# Fitting an antibody Fv to a clostridial endonuclease domain protein

The target, a PD(D/E)XK endonuclease domain-containing protein from Clostridia: MSSNINFNTENEMINEARHILSGMGITSFLGVPCFSRCIDLVLSIDNKLIAIEFKLHDWRRGMIQAEHHLVAVDFSYVCLPAKSVTEKMQNMFVKSDVGLMMFTVNGKSPFKIIFPAKPSKKKWDIGERWLRKALETGVAR

The starting antibody Fv: VH: EVQLVQSGAEVKKPGSSVKVSCKASGYTFTIYDMHWVRQAPGQGLEWIGEIAPYNGGTKYNQKFKDRATLTVDKSTSTAYMELSSLRSEDTAVYYCARDLQFADEFGLAVWGQGTLVTVSS VL: DIQMTQSPSSVSASVGDRVTITCKASQSIEFWLAWYQQKPGKSPKLLIYKADFLGSGVPSRFSDSGSGTDFTLTISSLQPEDFATYFCQQSYSDSWTFGGGTKVEIK

The site includes a hydrophobic patch formed by target Met24, Ile26, Leu43, Ile45 and Phe111, with Asp46 and Lys108 on neighboring loops. VH covers this region, while VL lies along target Lys112 to Lys118. Numbering is sequential along each chain. All structures and outcomes are computed rather than measured, so experiments might show different effects.

## Round 1: VH T28S, F102S and A103L

Together, VH T28S, F102S and A103L are predicted to be deleterious. VH Phe102 in CDR-H3 originally rests against target Leu43, Ile45 and Phe111, whereas the other two positions make little contact. The variant cannot be placed reliably. Losing the aromatic ring is a likely cause, though it is not isolated here.

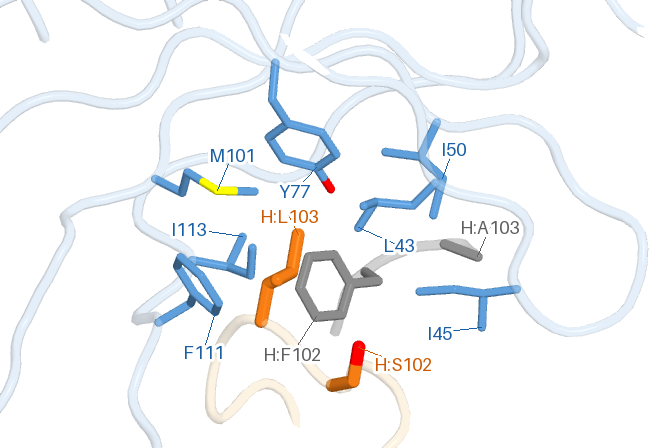
VH A103L and F102S are overlaid on the earlier pose near target Leu43, Ile45 and Phe111, with old side chains gray, new ones orange and target residues blue. Only one of the repeated predictions is pictured each time, with dashes for its possible hydrogen bonds; the text goes by what most predictions agree on, which may be fewer bonds.

## Round 2: VH F102R

With VH F102R alone, predicted affinity decreases sharply. No dependable binding pose emerges. Arginine retains bulk, but its charged tip probably suits the hydrophobic patch poorly, since burying a charge without a partner is costly.

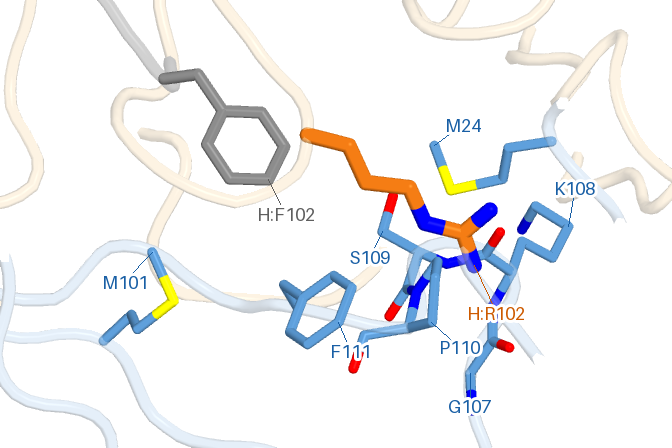
VH F102R is overlaid on the earlier pose near target Met24, Met101 and Phe111.

## Round 3: VH T28A and A103L, VL K50W

Combining VH T28A and A103L with VL K50W is predicted to be neutral. VH Ala28 still grazes target Asp46, and VH Leu103 reaches target Ser109 and Phe111, although VH Phe102 loses the latter. In CDR-L2, tryptophan trades the lysine's hydrogen bond to the target Ile114 backbone for packing. Gains and losses may cancel, and the swaps are not kept.

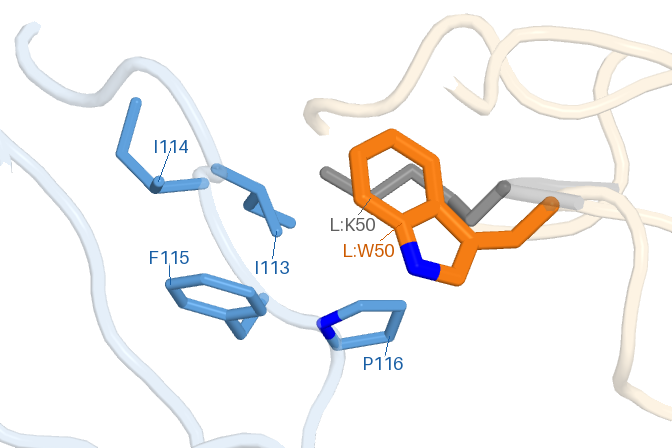
VL K50W appears beside target Ile114, Phe115 and Pro116.

## Round 4: VH I31F and E50Y, VL F31S

VH I31F and E50Y with VL F31S leave predicted affinity about the same. VH Phe31 meets target Ile26 and Ile45, as isoleucine does. The salt bridge from VH Glu50 to target Lys108 disappears, as does the contact of VL Phe31 with target Phe115, suggesting that neither is essential in this combination.

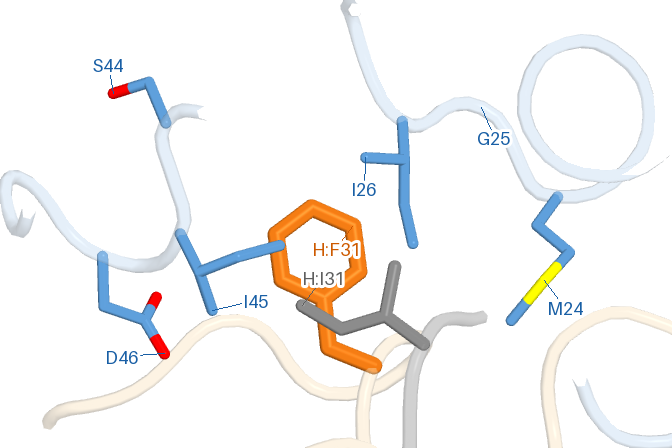
VH I31F is shown with target Ile26 and Ile45.

## Round 5: VH I31F, Y32K and D104I

The variant with VH I31F, Y32K and D104I underperforms the running best in silico. It removes VH Tyr32, the CDR-H1 hydrogen-bond partner of target Asp46, and its placement is uncertain. Since I31F is tolerated in round 4, suspicion falls on the other swaps, although VH Asp104 has no stable contact to lose.

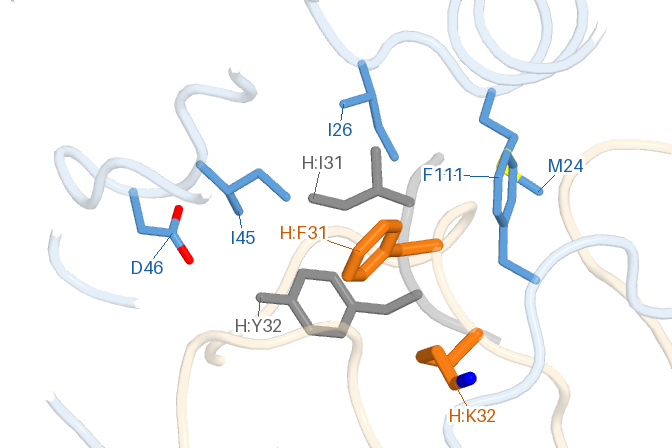
VH I31F and Y32K appear near target Ile26, Ile45 and Asp46.

## Round 6: VH A103G and D104E, VL F31Y

VH A103G and D104E with VL F31Y are predicted to diminish binding greatly. Of the original residues, only VL Phe31 in CDR-L1 steadily touches the target, at Phe115. The variant yields no trustworthy pose, and the contacts do not explain so large a loss.

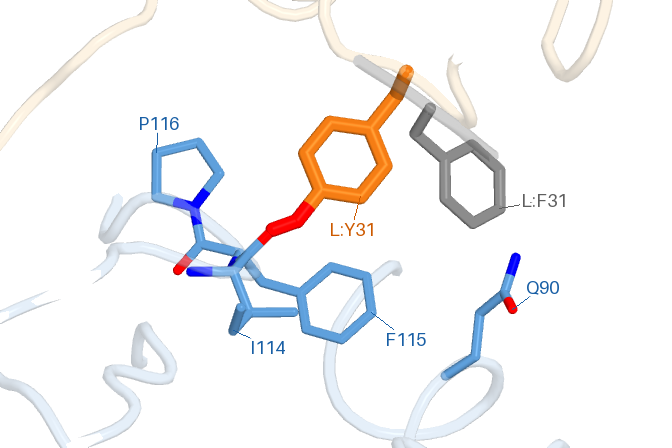
VL F31Y is drawn with target Gln90 and Phe115.

## Round 7: VH D33Y and Y54E, VL F53A

Making VH D33Y, VH Y54E and VL F53A together is predicted to be strongly deleterious. In the running best, VH Tyr54 of CDR-H2 lies against target Gly23, Met24 and Lys108, VL Phe53 covers target Pro116 and Lys118, and VH Asp33 skims target Lys108. Removing both rings may explain why no clear pose remains.

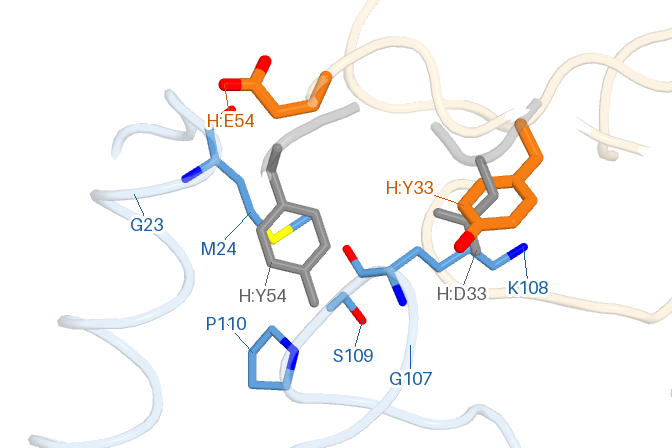
VH Y54E and D33Y appear with target Gly23, Met24 and Lys108.

## Round 8: VL F53Y

The single swap VL F53Y is predicted to be neutral. This CDR-L2 ring stays against target Pro116 and Lys118 and adds a hydrogen bond to the proline's backbone. That bond may merely replace one to water. The starting design remains the running best.

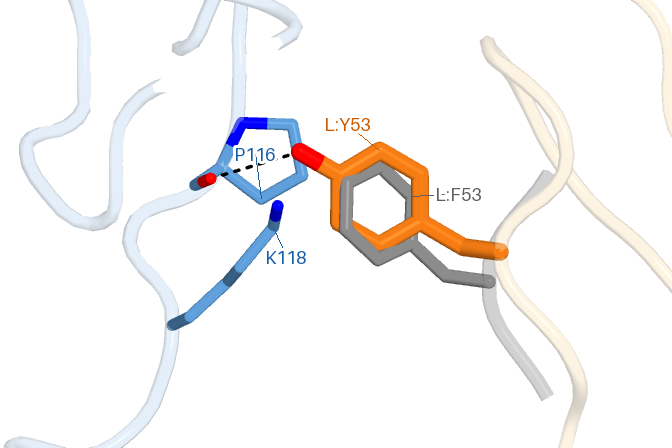
VL F53Y sits beside target Pro116 and Lys118.

## Round 9: VH Y54A

VH Y54A is predicted to diminish binding. Alanine can supply neither the tyrosine's broad packing surface nor its hydrogen bond to the target Lys108 backbone. The complex becomes uncertain, suggesting that this side chain helps anchor CDR-H2.

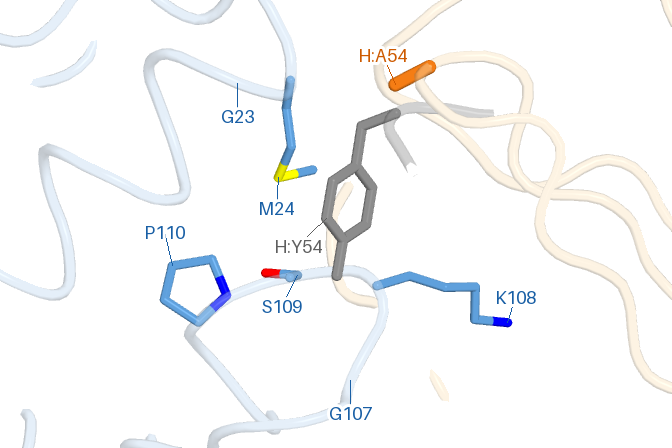
VH Y54A is shown near target Gly23, Met24 and Lys108.

## Round 10: VH K59W and Q101V, VL F31G

With VH K59W and Q101V plus VL F31G, predicted affinity decreases steeply. Beforehand, VH Lys59 sits near the like-charged target Lys108, VH Gln101 brushes target Tyr77 and Ile113, and VL Phe31 meets target Phe115. Any relief of repulsion seems outweighed, but without a reliable pose the cause is unresolved.

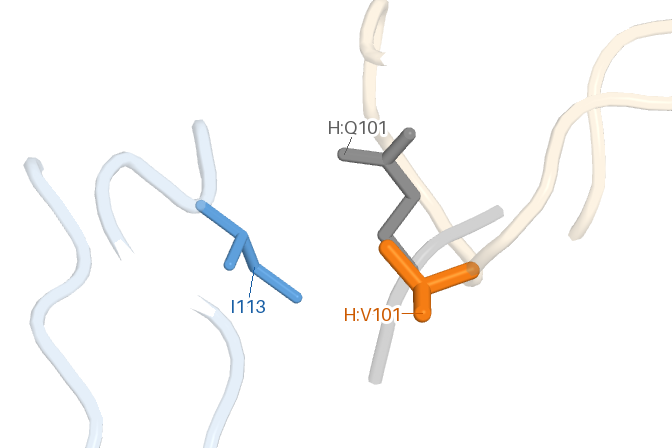
VH Q101V appears next to target Ile113.

## Round 11: VH Y27D, Y54L and Q101N

The set VH Y27D, Y54L and Q101N underperforms by a wide margin in silico. No convincing pose results. VH Tyr27 and Gln101 make only glancing contacts beforehand, so leucine's inability to replace the ring and hydroxyl of VH Tyr54 plausibly contributes.

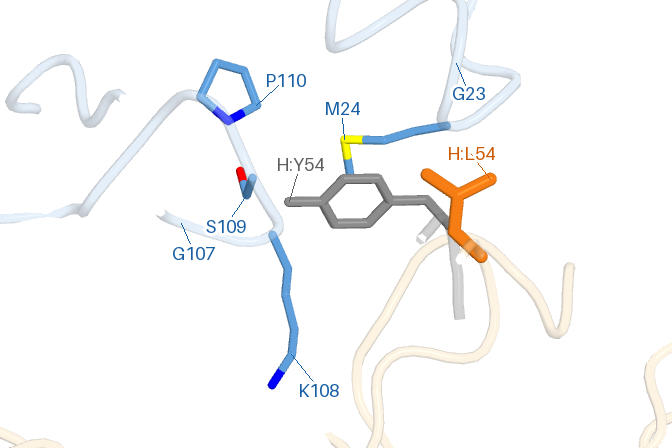
VH Y54L is drawn with target Gly23, Met24 and Lys108.

## Round 12: VH Y54E

On its own, VH Y54E is predicted to be deleterious. Glutamate could in principle pair with target Lys108, yet no settled pose appears. The loss is smaller than in round 7, implying that the accompanying swaps there add harm.

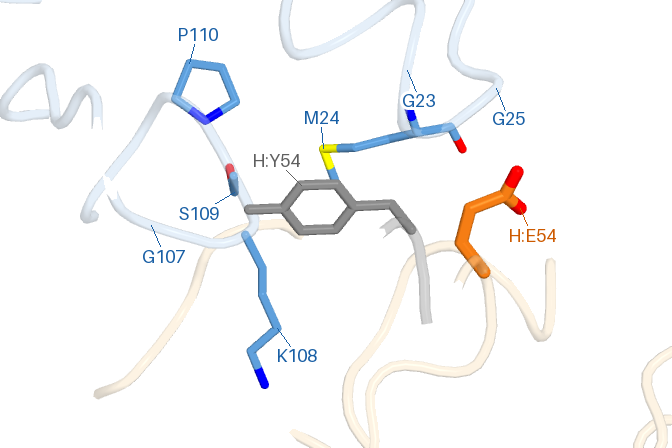
VH Y54E is shown with target Met24, Gly25 and Lys108.

## Round 13: VH I31T

VH I31T is predicted to boost binding. In CDR-H1, threonine keeps the isoleucine's contact with target Ile26, gives up target Ile45, and hydrogen-bonds to the target Met24 backbone through both its hydroxyl and its main chain. A small polar residue may suit this helix end, where backbone groups are available as partners.

Elsewhere, VH Phe102 and Phe106 reach target Ile113, while VL Lys50 loses its hydrogen bond. This variant becomes the running best.

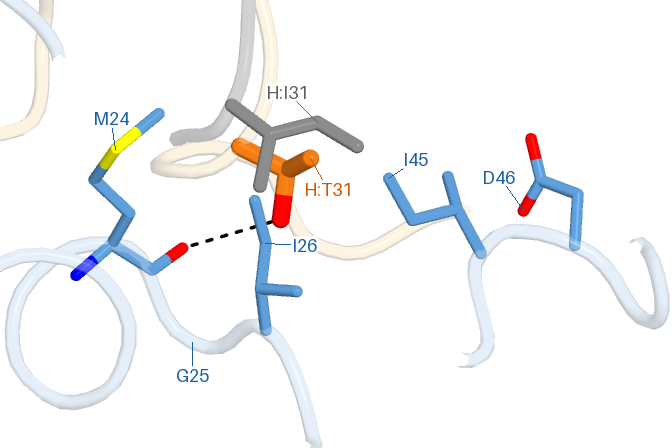
VH I31T appears with target Met24, Ile26 and Ile45.

## Round 14: VH Q101F

Adding VH Q101F leaves predicted affinity essentially unchanged. Where glutamine only grazes target Ile113, the new CDR-H3 ring presses against it and target Ile50. However, VH Phe102 leaves target Ile113 for Leu21 and Met24, so packing may be redistributed more than strengthened. The swap is not retained.

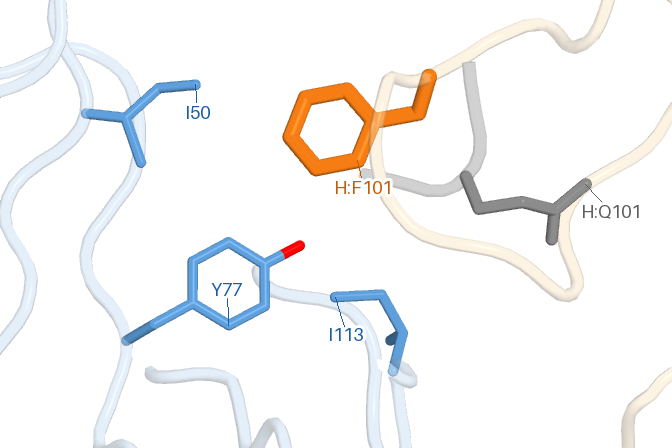
VH Q101F is drawn among target Ile50, Tyr77 and Ile113.

## Round 15: VH D104S, E105K and A109G

With VH D104S, E105K and A109G, predicted affinity increases greatly. VH Ser104 gives up the contacts that aspartate makes in the running best with target Lys48 and Phe75. VH Lys105 newly brushes target Ser109 and Lys112, and VH position 109 still makes no lasting contact.

The benefit may be indirect, through the charge or shape of CDR-H3. VH Phe102 gains target Leu21 and Met24 while losing Leu43 and Ile113, and VH Ala103 gains target Phe111. Similar shifts accompany the neutral round 14, however, so contacts alone do not explain the gain. All three swaps carry forward, with none individually credited.

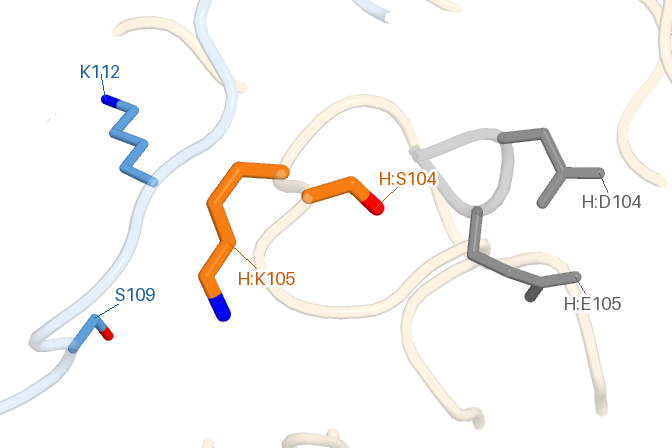
VH D104S and E105K appear near target Ser109 and Lys112, with the old binder overlaid on the new pose.

## Round 16: VH N55D

VH N55D is predicted to diminish binding severely. The asparagine's light contact with target Gly107 and Lys108 vanishes, and aspartate forms no salt bridge. VH Thr30 also loses its packing against target Met24, and VH Thr31 its main-chain bond there, despite new bonds from VH Thr28 to target Asp46. A charge in CDR-H2 may thus disturb neighboring CDR-H1. The swap is dropped.

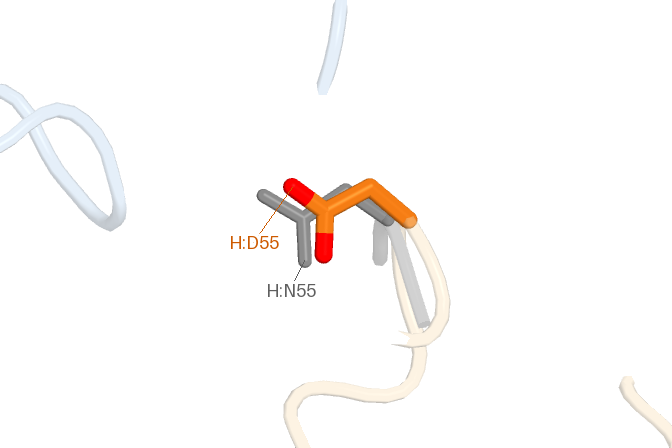
VH N55D is shown with the old binder overlaid on the new pose and no target residue close enough to draw.

## The resulting design and what the target favors

The overall best comes from round 15 and carries VH I31T, D104S, E105K and A109G. It far outperforms the start in silico, and its interface is modelled with confidence.

Its sequence: VH: EVQLVQSGAEVKKPGSSVKVSCKASGYTFTTYDMHWVRQAPGQGLEWIGEIAPYNGGTKYNQKFKDRATLTVDKSTSTAYMELSSLRSEDTAVYYCARDLQFASKFGLGVWGQGTLVTVSS VL: DIQMTQSPSSVSASVGDRVTITCKASQSIEFWLAWYQQKPGKSPKLLIYKADFLGSGVPSRFSDSGSGTDFTLTISSLQPEDFATYFCQQSYSDSWTFGGGTKVEIK

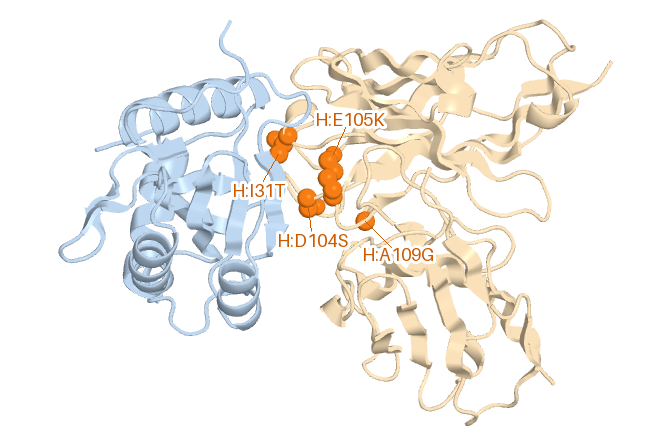
The whole final complex shows the target in pale blue, the binder in pale orange and side chains changed from the start as orange spheres.

The predictions favor two aromatic anchors: VH Phe102 against target Leu21, Met24, Ile26, Ile45 and Phe111, and VH Tyr54 against the target helix at Ile20, Gly23 and Met24. CDR-H1 supplies hydroxyl groups, with VH Thr30 and Thr31 bonding to the target Met24 backbone and VH Tyr32 to target Asp46.

In CDR-H3, the favored combination is VH Ser104, Lys105 and Gly109, with VH Ala103 and Phe106 meeting target Ile113. VL Trp32, Lys50 and Phe53 line the same stretch of target. There is some latitude here, since VL position 53 accepts tyrosine and, in one combination, VL position 50 accepts tryptophan.

The predictions argue against arginine at VH 102, alanine or glutamate at VH 54, and aspartate at VH 55. In particular, the nearby target Lys108 is not reason enough to add an acidic residue to CDR-H2.